# Side chains at the interface of a minibinder and an antitoxin

The starting design was an 88-residue helical minibinder that lay with its fourth helix against a putative toxin-antitoxin system antitoxin component (TIGR02293 family) from Marinobacter. All structures and binding outcomes described here were computed, not measured.

Target sequence: MPSRRITKIRVSETEVLIALPLGVLADSGFKDGQLIQVTVEDGTIILNSGEQGSTGDNLDGLVAQIHMKALDLFEGDEAARDRWMRSPIRALGWKSPDQMLQSVEDIETLCLVIGRLDRGSFP

Starting design: SNALFSEEEKREIADEIANEIIRLAKEGKSKEEVKEAVREILRKYGISSSSRIDDLLDEGYELAAEVEDEDEEFAYDLIMPLFYSFLN

Backbone model:
């Protein structure tokens, strides 16, 4: 029988966090670092994979999110972001981030790499 | 520098520089000690000093100095591109 899960919302000045129990990944097929669409309908929060719930142009939206995530990594410095996006990256098997914008799978990989770099990069 | 390096050479030079910055910063060397060590690498490859290089060295050192030990390997992918892009 499916079981219901309970978690807590944590709110800070910069974000809202919901910690999902690990069993949610096993039951849903979501992966670490996967891009998730968040939709709010009548007080309900719906979490979908990035390839569902789109208005038809989902890849372009994912690319825009990557550019924003990378910009945040460089604290708003667009030139630094663009330089990095064109450079070969060891964590990407020496592909550039620009080469990783051609499929949802590659974008998900790049998003994971950006997330790891962001954890290690402090002002 | 506008030296004519192949793409493989640019990556190898940038790799050497990034690894040296990270190593020395984690050994607790001062910013100026790290910058001078990298200037010696640049001289080995015939790359002259400039204010642009000095700015890159400052940025590379600060990226390496701010990274936690467990994330040290990821600093490479922020530092190496600085120097790789400069060599283009």
């Amino acid at each position: 029988m499916p079981s219901r899960r309970i978690t807590k919302i944590r709110v800070s000045e910069t974000e809202v966090l919901i910690a999902l129990p690990l069993g949610v990944l096993a039951d849903s097929g979501f992966k670490d670092g996967q891009l998730i669409q968040v939709t709010v309908e009548d007080g309900t929060i719906i979490l979908n994979s990035g390839e569902q719930g789109s208005t038809g142009d989902n890849l372009d939206g994912l690319v825009a999110q990557i550019h924003m995530k990378a910009l945040d990594l460089f604290e708003g410095d667009e030139a630094a972001r663009d330089r990095w996006m064109r450079s070969p990256i060891r964590a990407l098997g020496w592909k550039s981030p620009d080469q990783m914008l051609q499929s949802v799978e590659d974008i998900e990989t790049l998003c994971l790499v950006i997330g790891r770099l962001d954890r290690g990069s402090f002002p | 520098s506008n030296a004519l390096f192949s793409e493989e050479e640019k990556r190898e030079i940038a790799d050497e520089i990034a690894n040296e910055i990270i190593r020395l910063a984690k050994e607790g060397k001062s910013k100026e000690e790290v910058k001078e060590a990298v200037r010696e690498i640049l001289r080995k490859y015939g790359i002259s000093s400039s204010s642009r290089i000095d700015d890159l060295l400052d940025e590379g050192y600060e990226l390496a100095a701010e990274v936690e030990d467990e994330d040290e390997e990821f600093a490479y992918d922020l530092i190496m591109p600085l120097f790789y892009s400069f060599l283009n």

Along helix 4, binder Y76, D77, M80, P81 and Y84 followed the target loop that includes S87 through W94, with D77 hydrogen-bonded to its backbone. Binder F74 rested against target R116 and L117, and binder L78 against target F74 and L117. From other helices, binder R11 reached target W94, and binder R52 sat near the similarly charged target R83.

## 1. Y84→W

In the Y84→W variant, the predicted interaction with the target was strengthened. Both rings, projecting from helix 4, lay against target S87 and P88. Aromatic faces pair well with proline, and the broader indole probably covered this patch more fully. This variant became the incumbent.

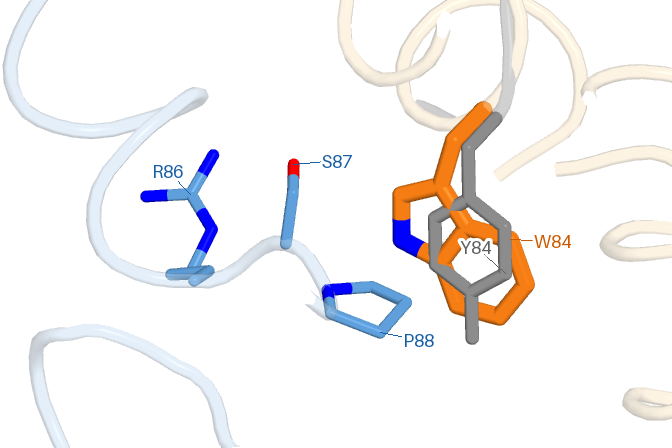
Binder Y84→W, with the old side chain gray, the new one orange, and target R86, S87 and P88 blue. Throughout, dashed lines are the polar contacts of just the one model drawn; the description keeps to bonds found in a majority of the models.

## 2. Y76→M

With Y76→M, the binder's modelled hold was much looser. The tyrosine on helix 4 had leaned against target R90 and W94, whereas methionine only grazed R90. A flat ring appeared to suit these planar side chains, and a new salt bridge from binder E59 to target R83 did not compensate. Y76 stayed.

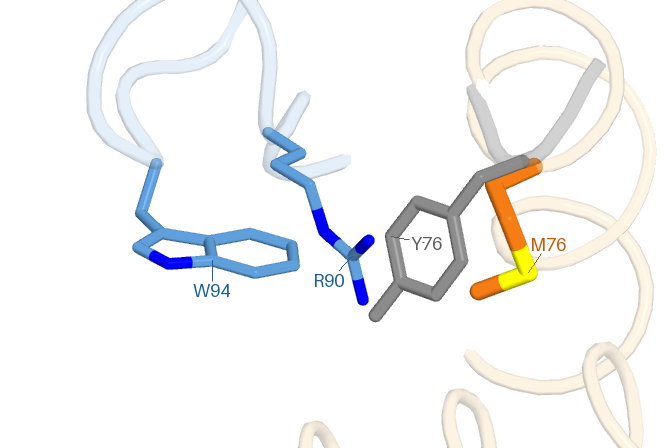
Binder Y76→M beside target R90 and W94.

## 3. E62→Q and D71→Y

Under E62→Q and D71→Y, the computed interface became stronger. Binder position 62, in helix 3, had no lasting target contact in either form. In the binder loop, D71 had only brushed target R116 and G120, while tyrosine settled against R119 and G120. That added surface was a plausible cause, although neither mutation was tested alone. Both were carried forward.

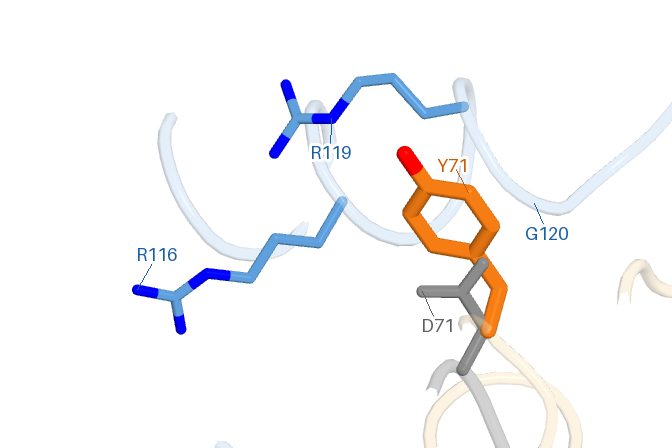
Binder D71→Y beside target R116, R119 and G120.

## 4. L78→M

Introducing L78→M greatly decreased predicted affinity. At this helix 4 position, methionine kept leucine's contacts with target F74 and L117 and also reached L73. However, hydrogen bonds from binder E73 to target R90 and from binder S85 to target S87 disappeared. The longer side chain may have seated the helix less well, and L78 was retained.

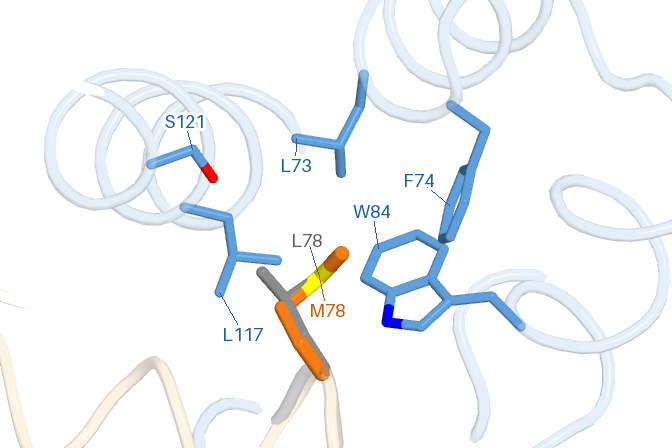
Binder L78→M among target L73, F74, W84 and L117.

## 5. L78→A

For L78→A, predicted binding moved sharply downward. Alanine no longer reached target F74 and L117, the binder shifted, and the same hydrogen bonds were lost. Leucine's bulk on this hydrophobic patch seemed to help position the whole helix. The incumbent stood.

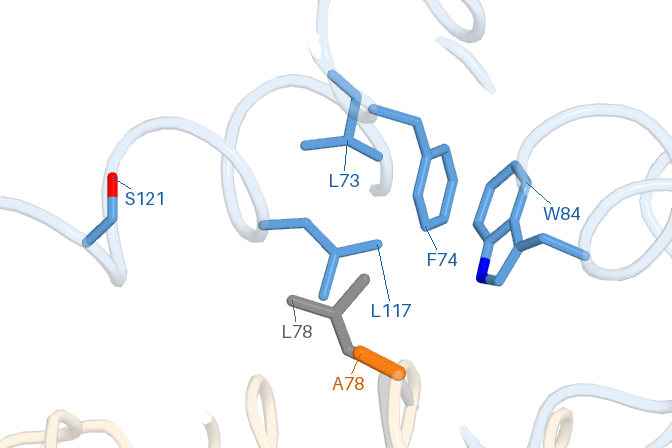
Binder L78→A with target L73, F74, W84 and L117.

## 6. V67→N

The prediction was that V67→N weakened binding severely. This loop valine had made only light contact with target G120, and the variant could not be placed reliably on the target. A polar residue might have disturbed the binder's loop, but the contacts did not explain the loss. V67 stayed.

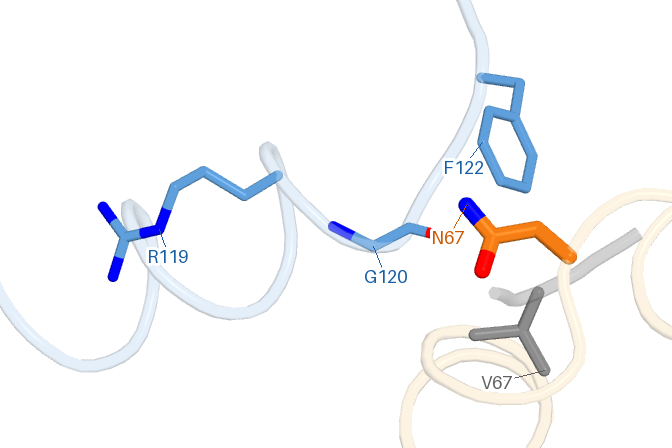
Binder V67→N, laid onto the earlier design's pose, near target R119, G120 and F122.

## 7. E68→Q and Y76→R

In the variant with E68→Q and Y76→R, the modelled interaction was greatly weakened. Binder loop position 68 exchanged a glancing contact with target G120 for a firmer one with P123. Binder R76 lost the tyrosine's contacts with target R90 and W94, perhaps through repulsion by R90. This fitted a need for a ring at 76, though the two mutations were not separated. Neither was kept.

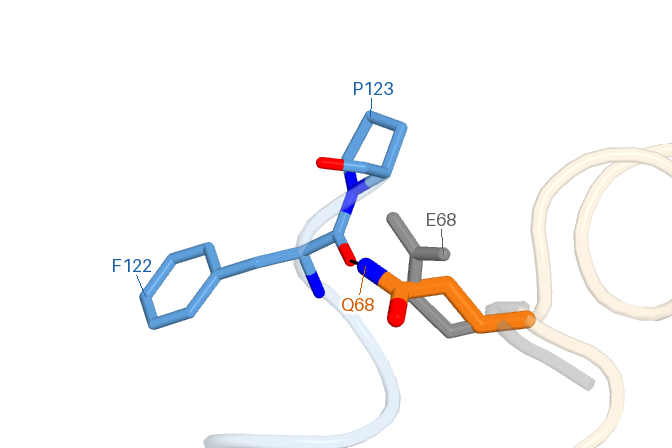
Binder E68→Q near target F122 and P123.

## 8. Y76→H and W84→Y

Combining Y76→H with W84→Y made the predicted hold much looser. Histidine still met target R90 and W94, and tyrosine still met target S87 and P88, but binder E73 and S85 lost their hydrogen bonds to the target. Undoing the earlier gain at 84 probably contributed, although this pair alone could not apportion the loss. Both mutations were dropped.

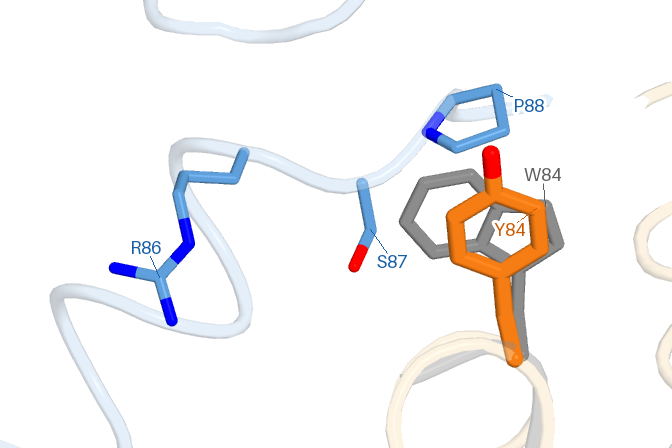
Binder W84→Y beside target R86, S87 and P88.

## 9. F74→D

Under F74→D, the modelled interface became stronger. In the incumbent, this helix 4 phenylalanine had rested against target R116. Aspartate kept that contact and added a salt bridge, suggesting that the arginine was better served by an opposite charge than by a hydrophobic neighbour. This variant became the incumbent.

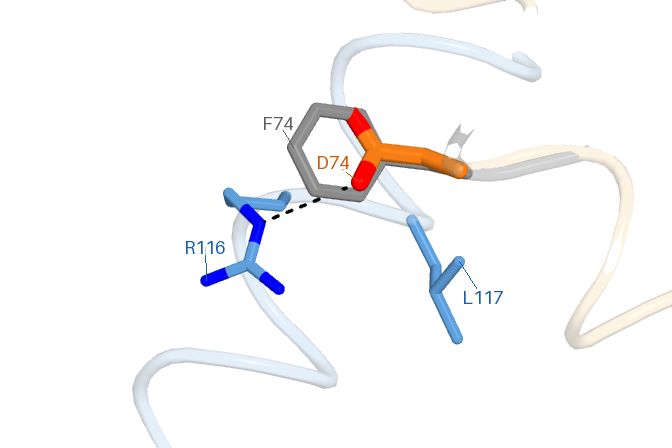
Binder F74→D beside target R116 and L117.

## 10. L63→Y and Y76→H

Introducing L63→Y and Y76→H left predicted affinity about the same. Binder L63, in helix 3, had made no persistent target contact, while tyrosine reached target F122. Histidine preserved the contacts with target R90 and W94, as another flat ring might be expected to. The pair was not adopted.

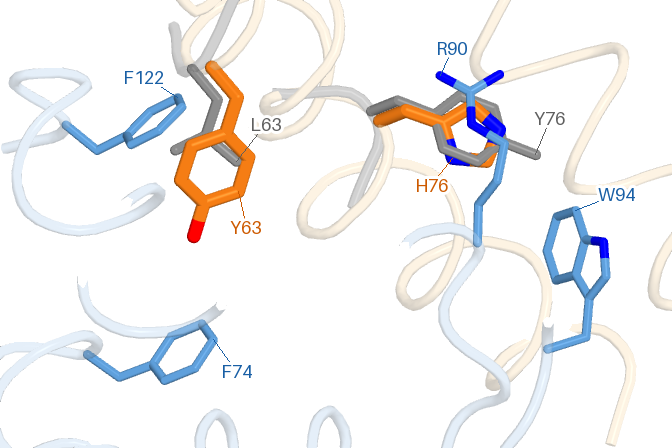
Binder Y76→H and L63→Y with target F74, R90, W94 and F122.

## 11. N19→D and L63→Y

For N19→D with L63→Y, predicted binding showed no clear movement. Neither residue at binder position 19, in helix 1, engaged the target steadily, and Y63 now only skimmed target F74. Both sites seemed peripheral, and the incumbent remained.

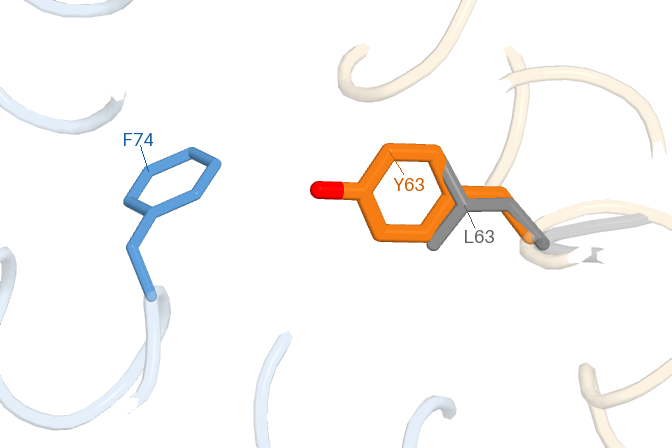
Binder L63→Y near target F74.

## 12. Y76→H

The prediction was that Y76→H alone left binding essentially unchanged. Like tyrosine, histidine lay against target R90 and W94, which methionine and arginine had failed to do. The ring therefore seemed more important than the hydroxyl. This also pointed toward W84→Y as the liability in variant 8, although that background lacked D74. Y76 was retained.

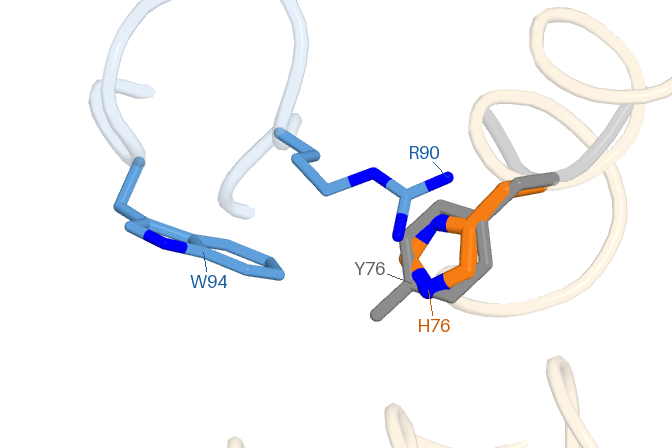
Binder Y76→H beside target R90 and W94.

## 13. D77→N

In the D77→N variant, the computed interaction was greatly weakened. This helix 4 residue kept its backbone hydrogen bond to target W84, its contact with I89, and its bonds to the backbone of R90 and A91. It no longer nestled against R90, however, and hydrogen bonds from binder E73 and S85 vanished. A charged carboxylate generally accepts bonds from backbone NH groups more strongly than a neutral amide, which may explain the cost of so small a change. D77 stayed.

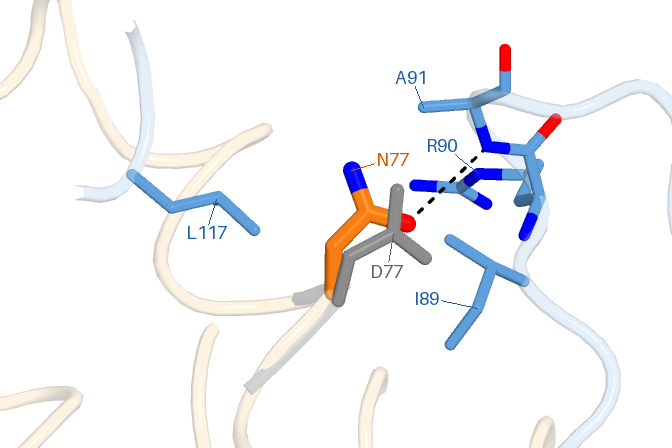
Binder D77→N among target I89, R90, A91 and L117.

## 14. L63→Y

With L63→Y alone, the modelled hold was neither clearly tighter nor looser. Where leucine had lacked a stable contact, tyrosine just brushed target F74, apparently too lightly to matter. The mutation was not kept.

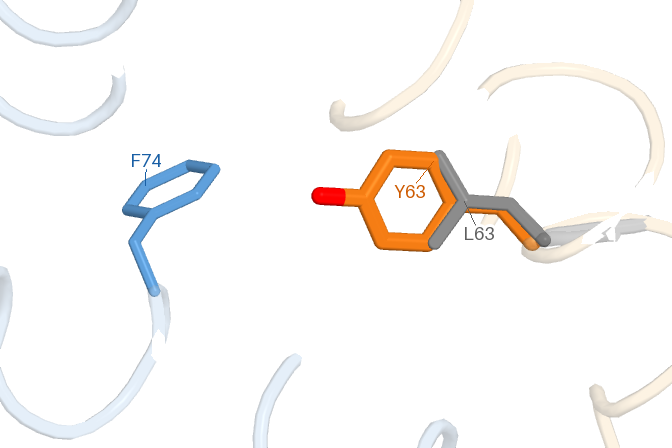
Binder L63→Y shown with target F74.

## 15. Y71→F and L78→F

Under Y71→F and L78→F, the predicted interface became weaker. Binder F71 maintained the contacts with target R119 and G120. Binder F78, like methionine earlier, added target L73 to F74 and L117 while binder S85 lost its hydrogen bond. A poorer fit at 78 was plausible, but the missing hydroxyl at 71 could not be excluded. The incumbent stood.

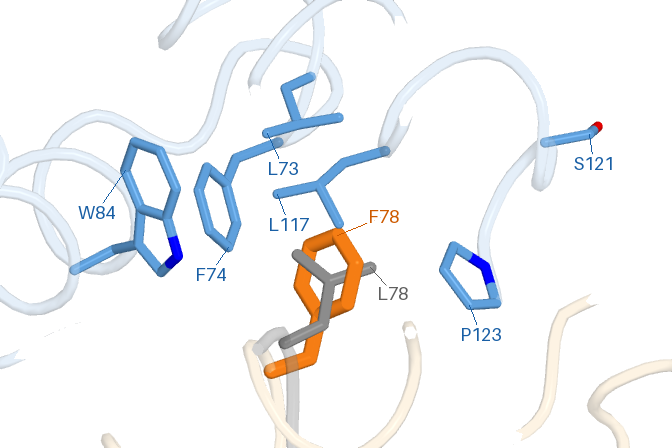
Binder L78→F among target L73, F74, W84 and L117.

## 16. D74→I

Introducing D74→I sharply decreased expected affinity. Isoleucine touched target R116 and L117 but could not form aspartate's salt bridge, and binder Y71 lost contact with target R119. As in the comparison with phenylalanine, charge appeared more valuable here than hydrophobic surface. D74 was retained.

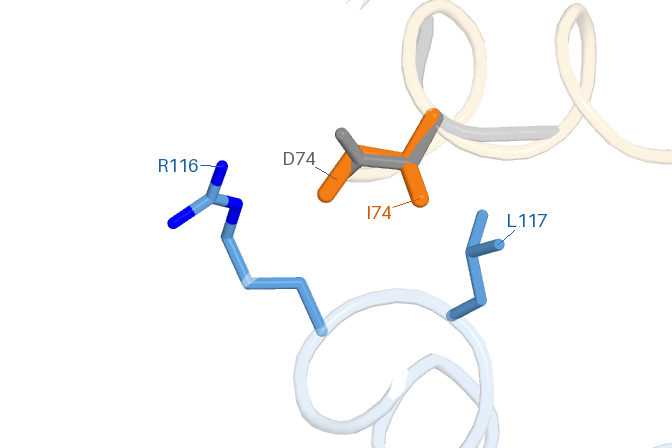
Binder D74→I beside target R116 and L117.

## 17. W84→Q

For W84→Q, computed binding fell steeply. Glutamine scarcely reached target S87 and P88, which tryptophan had covered, and binder M80 also lost contact with P88. This supported the inference that the patch favored a broad aromatic face. The tryptophan stayed.

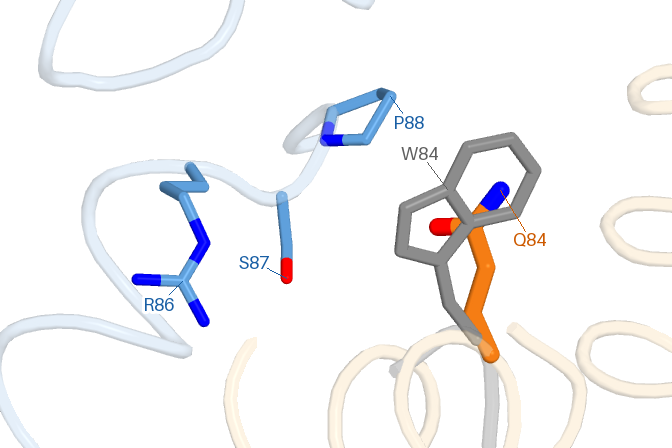
Binder W84→Q beside target R86, S87 and P88.

## 18. E68→P and D77→N

The prediction was that E68→P with D77→N weakened binding greatly. Proline gave up the loop glutamate's faint contacts with target G120 and P123. Binder N77 still bonded to target W84 and A91, but lost both its close contact with R90 and its bond to that residue's backbone. Since D77→N alone had caused a large loss, proline's share remained unclear. Neither mutation was kept.

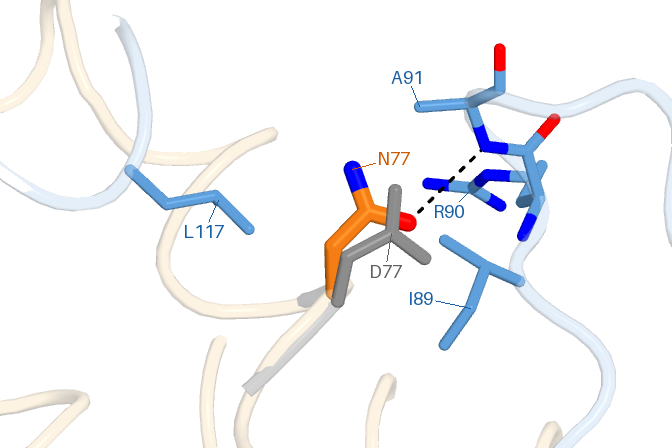
Binder D77→N with target I89, R90, A91 and L117.

## The final design

The best design was variant 9, carrying E62→Q, D71→Y, F74→D and Y84→W. Its interface was modelled with confidence, and its predicted binding was far better than that of the starting design.

Final sequence: SNALFSEEEKREIADEIANEIIRLAKEGKSKEEVKEAVREILRKYGISSSSRIDDLLDEGYQLAAEVEDEYEEDAYDLIMPLFWSFLN

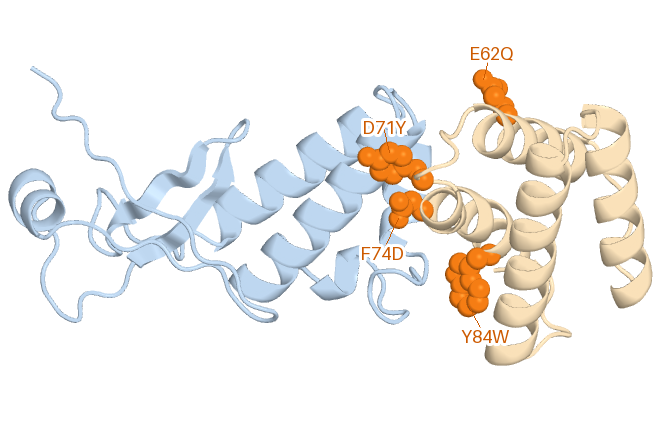
The final complex, with the target pale blue, the binder pale orange, and side chains that differ from the start as orange spheres.

## What the target wanted from a binder

The predictions favored an interface carried by binder helix 4, with acidic residues in two distinct roles: D74 pairing with target R116, and D77 bonding to the target backbone at R90 and A91. They also favored a ring at binder 76, either tyrosine or histidine, against target R90 and W94; leucine at 78 against target F74 and L117; and tryptophan at 84 over target S87 and P88. In the preceding binder loop, valine was preferred to asparagine at 67, and tyrosine at 71 looked useful, though its gain came together with E62→Q.

The changes to avoid, by these predictions, were removing the charge at binder 74 or 77, removing the ring at 76 or 84, and shrinking or lengthening the side chain at 78. Touching more of the target was not enough: both M78 and I74 reached additional hydrophobic surface, yet were predicted to bind far less well than the residues they replaced.